A nanobody against small ribosomal subunit protein uS8

The site on uS8 from Alphaproteobacteria mixes greasy and charged chemistry. A leucine-rich helix lies beside a loop and a strand, with arginine and lysine side chains among the hydrophobic ones. A binder has to cover the nonpolar surface while leaving those charges solvated or paired.

Target sequence: MVVTDTISDMLTTIRNGLLLSKEFVKTPSSKIKLNLLKILQEEGFIKSFKENEIKKGIKEIKIDLSYTNGKPAIKIISRISKPGRRVYSKLKDLPSYFKGYGVTIVTTSKGIMTDKKARLENLSGEILCQVF

Starting nanobody: QVQLQESGGGLVQAGGSLRLSCAASAASISTYNIGWYRQAPGKERAAAAAALTSGKLLAADSVKGRFTISRDNAKNTVYLQMNSLKPEDTAVYYCAAIPPEYLEAYYWGQGTQVTVSS

Folding the sequences together gives this model.
Amino acid sequence: MVVTDTISDMLTTIRNGLLLSKEFVKTPSSKIKLNLLKILQEEGFIKSFKENEIKKGIKEIKIDLSYTNGKPAIKIISRISKPGRRVYSKLKDLPSYFKGYGVTIVTTSKGIMTDKKARLENLSGEILCQVF
Amino acid sequence: QVQLQESGGGLVQAGGSLRLSCAASAASISTYNIGWYRQAPGKERAAAAAALTSGKLLAADSVKGRFTISRDNAKNTVYLQMNSLKPEDTAVYYCAAIPPEYLEAYYWGQGTQVTVSS
Repeated sequence: MVVTDTISDMLTTIRNGLLLSKEFVKTPSSKIKLNLLKILQEEGFIKSFKENEIKKGIKEIKIDLSYTNGKPAIKIISRISKPGRRVYSKLKDLPSYFKGYGVTIVTTSKGIMTDKKARLENLSGEILCQVF
Repeated sequence: QVQLQESGGGLVQAGGSLRLSCAASAASISTYNIGWYRQAPGKERAAAAAALTSGKLLAADSVKGRFTISRDNAKNTVYLQMNSLKPEDTAVYYCAAIPPEYLEAYYWGQGTQVTVSS
């Protein structure tokens, strides 16, 4: 049985874990979550992640949280587009204090990627979240 | 800039209780996540509990069921009720304000000493 979970739920789990300085958090698995976490790991915002089957047909992701000098590697993480309220816009309209210091993660016809890669491939898409 | 002042620390016997207060001034706490942190001698400062702007209350596993965080926005004050205290709870306790889109504390109180004797 597949339990559908939202990106917002995973991001909240990560936020709450970081606020309590936890070493890891767990979230129900989904393909979109795995793809998003791959980008977060590549960008250095999380240490690692691993999908595990905890019962027949039920999968979970363990997310190892990243800290530098006792402070979270993630300073800000915001859910931009949600089910029922999609945001399709030009990526240049990001908040000014994130410009140059963070990552916008988008979903495109070619998959989930950073705003930088989407611009290089001349793709548009839905803005999923921003991480700084 | 919100300013925070802790009070209510002291010496208590193991098994006892204390209630810490964190009074805020210069700004309202209603728009901040508020955390209680503690630093035991020779240890890094660690989060013990947090009260989120959403109303959600978080507690570290080491204090879950024993410590209860609450906030009173009308009094601009956050409380930490500490029950069933143990010697390992001995630490300087700090309250801290975390802007709601941030994941680290920006504004800190000066701390209050809690000492739990065996």

Every structure and outcome here is computed rather than measured, with binding judged from models of the complex. Numbering runs sequentially along each chain, without an antibody scheme.

In the starting model, the nanobody's framework Ala47 rests on target Leu20, and CDR2 Leu58 on Asn16 and Leu20. From CDR3, Ile98 meets target Leu19 and Tyr102 meets Ile76. Leu103 sits among target Arg15, Leu18, Leu19, Ile74 and Lys75, sharing a main-chain hydrogen bond with Lys75. Glu104 lies against target Lys71 and forms a salt bridge with Lys75. Each step mutates the template, the best design so far. Mutated positions always belong to the nanobody.

Step 1. Predicted affinity after L58I+E104D stands far below the template's. Isoleucine moves a branch next to the backbone where Leu58 covers target Asn16 and Leu20, and aspartate shortens the acid's reach toward Lys75. The model finds no reliable placement for the variant, so either mutation could be responsible.

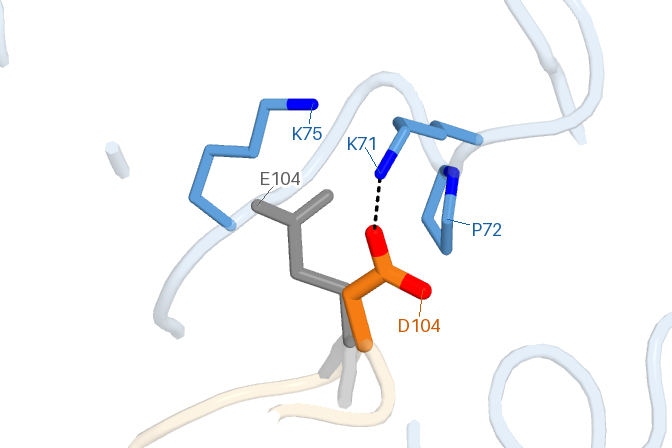
E104D near target Lys71, Pro72 and Lys75, with the old side chain gray, the new one orange and target residues blue. Only one of the repeated predictions is pictured each time, with dashes for its possible hydrogen bonds; a bond that most other predictions lack is treated as absent in the text.

Step 2. Where L52G+K56L+L58H is made, modelled affinity drops sharply. Leu52 and Lys56 only graze the target helix, while Leu58 has firmer contact. A polar ring beside target Leu20 or a glycine loosening CDR2 might hurt, but the docking is too uncertain to tell.

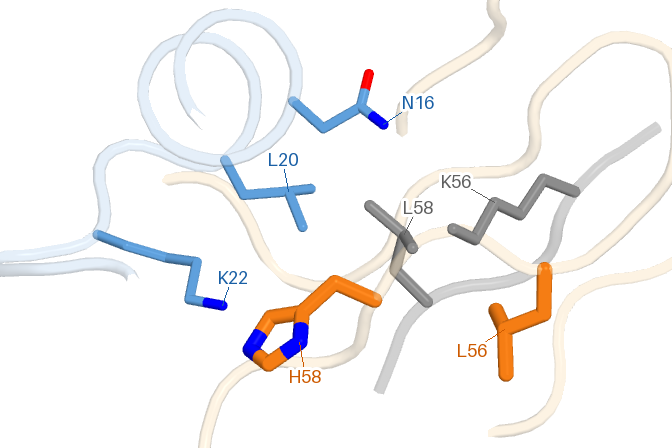
L58H and K56L with target Asn16, Leu20 and Lys22.

Step 3. Versus the template, L58F+I98M+L103F is predicted to bind much worse. All three positions contact the target helix and all stay hydrophobic, yet no dependable complex emerges. Shape may therefore matter as well as greasiness.

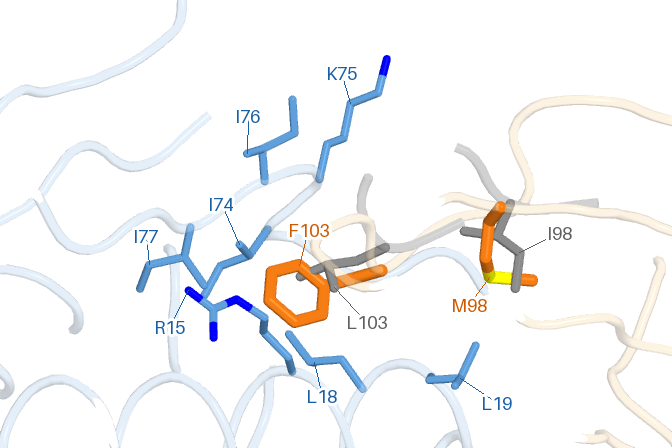
L103F and I98M with target Arg15, Leu18, Leu19 and the Ile74 to Ile77 stretch.

Step 4. Consider L52K+L58F+E104V, which is expected to hurt binding badly. It adds a positive charge near an already basic site, puts a ring against target Leu20 and removes the acid paired with Lys75. Without a trustworthy model, these possible costs cannot be separated.

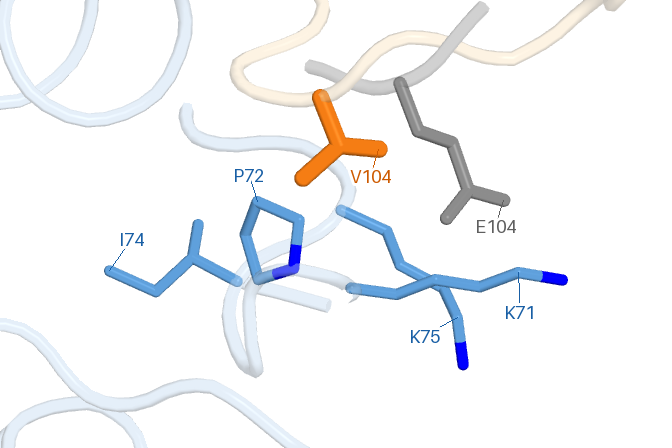
E104V with target Lys71, Pro72, Ile74 and Lys75.

Step 5. Following L58K+A59S+Y102L, computed binding is greatly reduced. Position 58 gains a charge beside target Leu20, neighbouring Ala59 turns polar, and the ring against target Ile76 is lost. Burying lysine is a plausible penalty, though the variant has no settled position to confirm it.

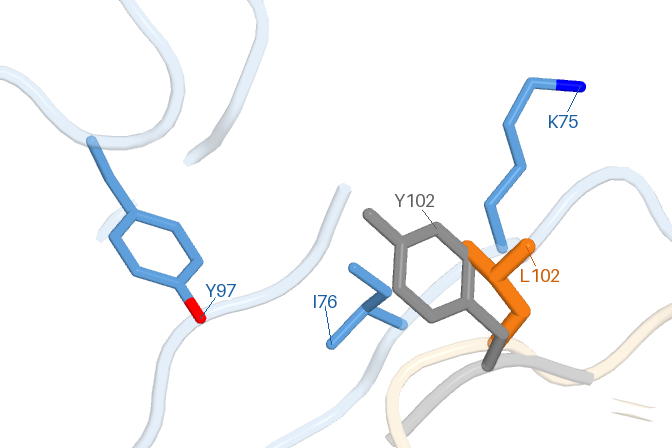
Y102L with target Lys75, Ile76 and Tyr97.

Step 6. The predicted outcome of I98V+L103Y is a large loss. Valine offers less surface to target Leu19, while tyrosine brings a broad ring and a hydroxyl into the hollow that holds Leu103. The complex is poorly defined, so crowding there remains an inference.

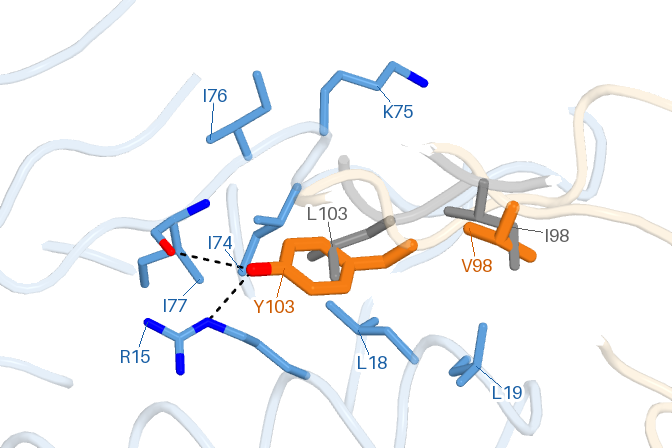
L103Y and I98V with target Arg15, Leu18, Leu19 and the Ile74 to Ile77 stretch.

Step 7. Modelled affinity after A59L+I98L+L103F falls below the template's. Leucine enlarges position 59 at the edge of target Leu20 and reshapes position 98 against Leu19. Docking is again unreliable. An aromatic at 103 recurs from steps 3 and 6, which casts suspicion on it without isolating it.

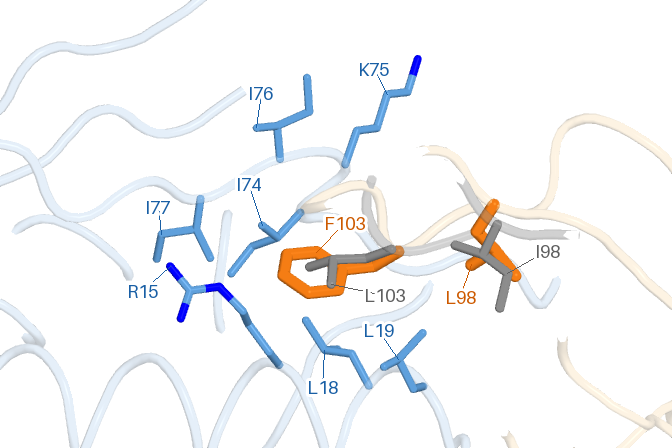
L103F and I98L with target Arg15, Leu18, Leu19 and the Ile74 to Ile77 stretch.

Step 8. With L58M+I98S+L103I, predicted affinity is roughly preserved. Met58 keeps the contacts with target Asn16 and Leu20. Ile103 retains the main-chain bond to Lys75 and exchanges Leu19 for Pro72. Ser98 has no persistent contact, and Glu104's salt bridge disappears, so neither interaction seems indispensable, although gains and losses may cancel. The starting design remains the template.

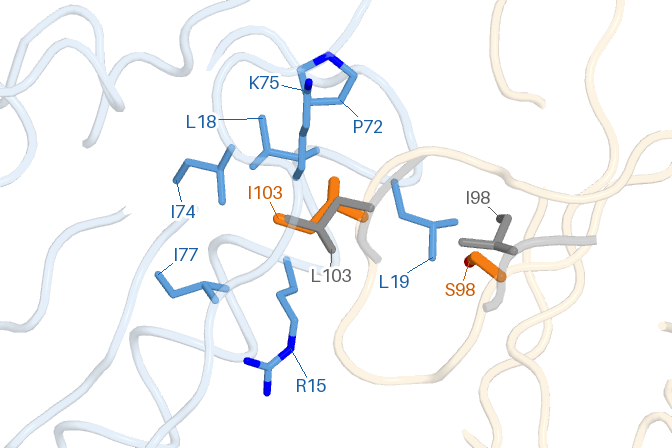
L103I and I98S with target Arg15, Leu18, Leu19, Pro72, Ile74, Lys75 and Ile77.

Step 9. Against the template, K56W+L103K+E104Y is computed to bind far worse. Tryptophan adds bulk near target Asn16, lysine enters a largely nonpolar hollow flanked by Arg15 and Lys75, and the adjacent acid goes. Unfavorable charge is a reasonable guess, but no credible arrangement is available to inspect.

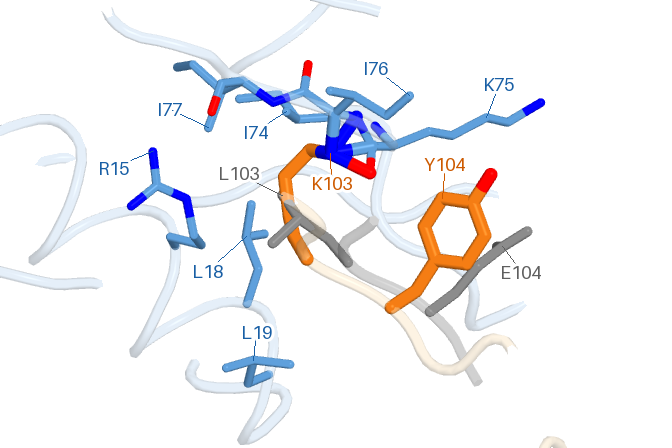
L103K and E104Y with target Arg15, Leu18, Leu19 and the Ile74 to Ile77 stretch.

Step 10. Take T31N+E104D, which is predicted to weaken binding. Thr31 in CDR1 has no lasting target contact, so suspicion falls on Asp104, also present in step 1. The docking is uncertain, and a broken salt bridge alone is an incomplete explanation, since step 8 loses it without net cost.

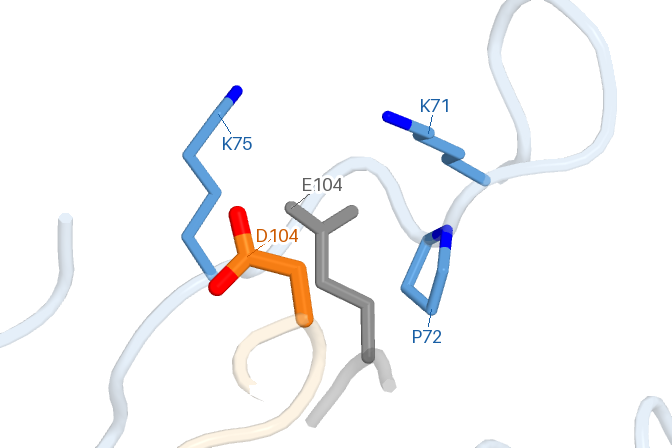
E104D with target Lys71, Pro72 and Lys75.

Step 11. Following E101D+Y102H, modelled binding is enhanced. Glu101 only brushes the target strand, whereas Asp101 makes a main-chain hydrogen bond with Ile77 and rests against Ser78. His102 keeps the contact with target Ile76. The shorter acid or the smaller ring may let CDR3 lie closer along the strand. Both mutations carry forward into the new template.

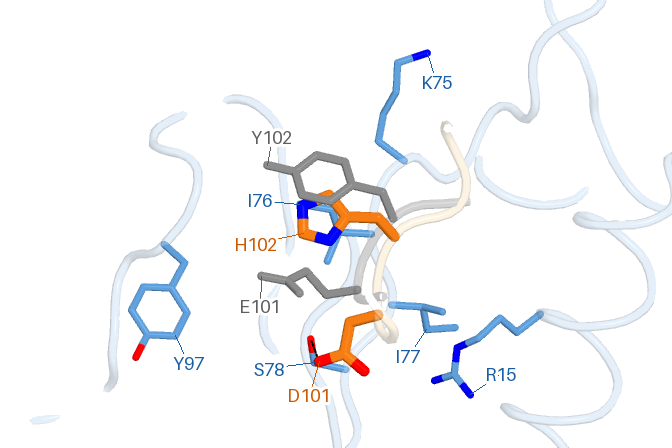
E101D and Y102H with target Arg15, Lys75, Ile76, Ile77, Ser78 and Tyr97.

Step 12. The computed result of K56H+D101H+E104N is a steep loss. Lys56 is peripheral, but the other mutations remove the acid beside target Ser78 and the one paired with Lys75. Less negative charge probably suits this basic surface poorly, though the model cannot place the variant with confidence.

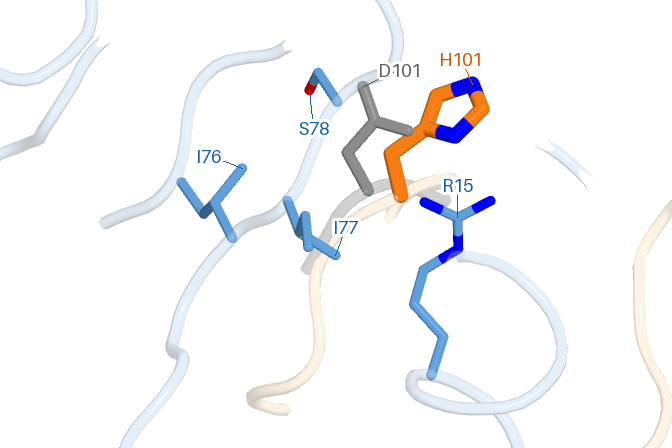
D101H with target Arg15, Ile76, Ile77 and Ser78.

Step 13. Expected affinity after L103M+E104Q stands about level with the template's. Met103 keeps the main-chain bond, leaves target Leu19 and reaches Lys75 and Ile77. Gln104 gives up the salt bridge and only skims the surface, while Asp101 gains a bridge to target Arg15. One ion pair may offset the other. Neither mutation is kept.

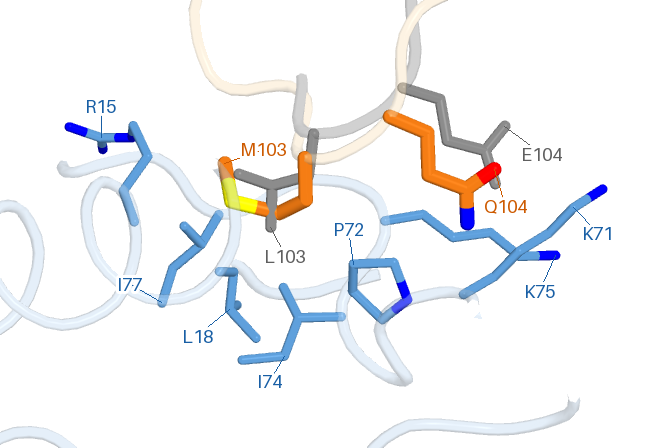
L103M and E104Q with target Arg15, Leu18, Lys71, Pro72, Ile74, Lys75 and Ile77.

Step 14. Where L58I+L103K is made, predicted affinity falls steeply, and no convincing complex forms. Isoleucine again alters the side chain facing target Asn16 and Leu20, and lysine again replaces a hydrophobe near Leu18 and Ile74. Each appears in an earlier losing variant, so both stay suspect.

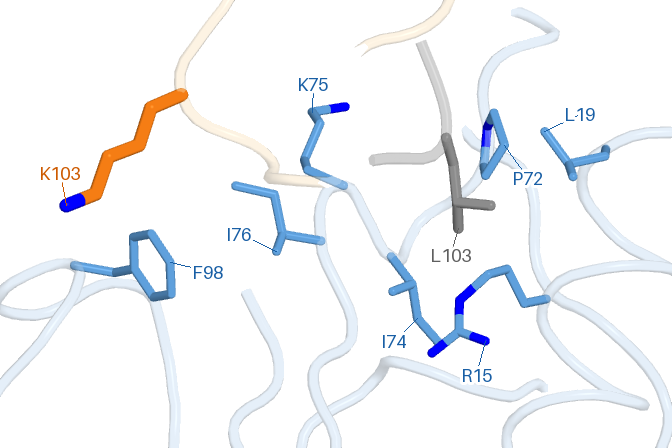
L103K, laid onto the earlier design's pose, with target Arg15, Leu19, Pro72, Ile74, Lys75, Ile76 and Phe98.

Step 15. Versus the template, T31D+L57T+L103I is predicted to bind far better. Ile103 leaves target Leu19, adds contact with Lys75 and Ile76, and holds its main-chain bond. The nanobody's Ala47 and Ala50 now meet Leu19, and Asp101 pairs with target Arg15. This suggests that the whole nanobody seats more snugly. Positions 31 and 57 make no regular contact before or after, but could act through charge or loop shape. Ile103 also appears in the neutral step 8, so it cannot take sole credit. All three mutations enter the template.

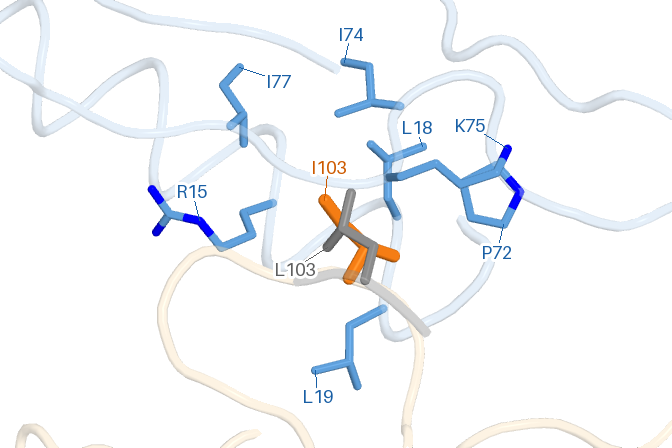
L103I with target Arg15, Leu18, Leu19, Pro72, Ile74, Lys75 and Ile77.

Step 16. Now consider D101E+I103L+E104P, which is modelled to harm binding severely. Glu101 keeps the hydrogen bonds to target Ile77 and Ser78 but loses the salt bridge with Arg15. Leu103 returns to target Leu19 and leaves Ile76, while Ala47 and Ala50 lose Leu19. Pro104 lies against target Lys75, which Glu104 now only grazes in the template, and may constrain the loop. The reversal supports the seating proposed in step 15, though proline confounds the comparison. The template is unchanged.

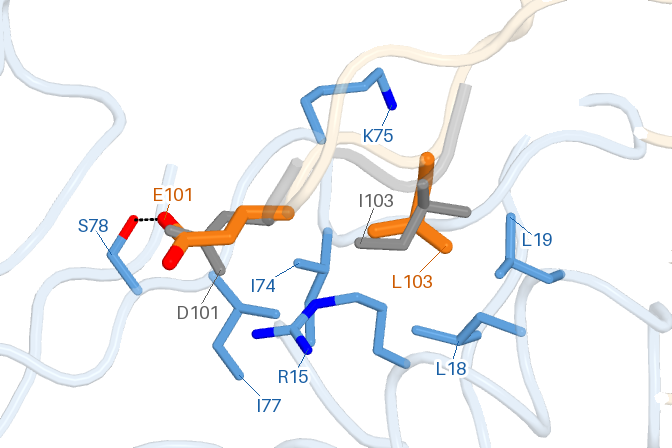
I103L and D101E with target Arg15, Leu18, Leu19, Ile74, Lys75, Ile77 and Ser78.

The best design overall comes from step 15 and carries T31D+L57T+E101D+Y102H+L103I. It is predicted to bind far better than the start, with moderate confidence in the interface.

Final sequence: QVQLQESGGGLVQAGGSLRLSCAASAASISDYNIGWYRQAPGKERAAAAAALTSGKTLAADSVKGRFTISRDNAKNTVYLQMNSLKPEDTAVYYCAAIPPDHIEAYYWGQGTQVTVSS

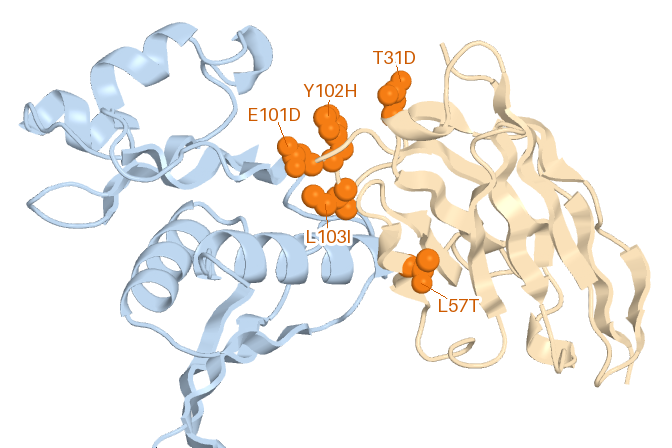
The final complex, with the target pale blue, the nanobody pale orange and side chains that differ from the start as orange spheres.

The predictions favor a CDR3 that lies along the target strand, with main-chain hydrogen bonds from nanobody position 101 to Ile77 and from 103 to Lys75. Position 101 does best with a short acid, which can reach target Arg15 and Ser78. Histidine at 102 suffices against Ile76. Position 103 needs an aliphatic side chain, with isoleucine in the best design and leucine or methionine tolerated in others. On the helix side, the models favor leucine or methionine at 58 over target Asn16 and Leu20, while Ala47, Ala50 and Ile98 cover Leu19. Glutamate at 104 is worth keeping, although its salt bridge appears dispensable and glutamine is tolerated.

The predictions argue against aromatics or lysine at 103, against isoleucine, rings or lysine at 58, and against aspartate at 104. Each of these warnings rests on combined mutations, so none is established for a single substitution.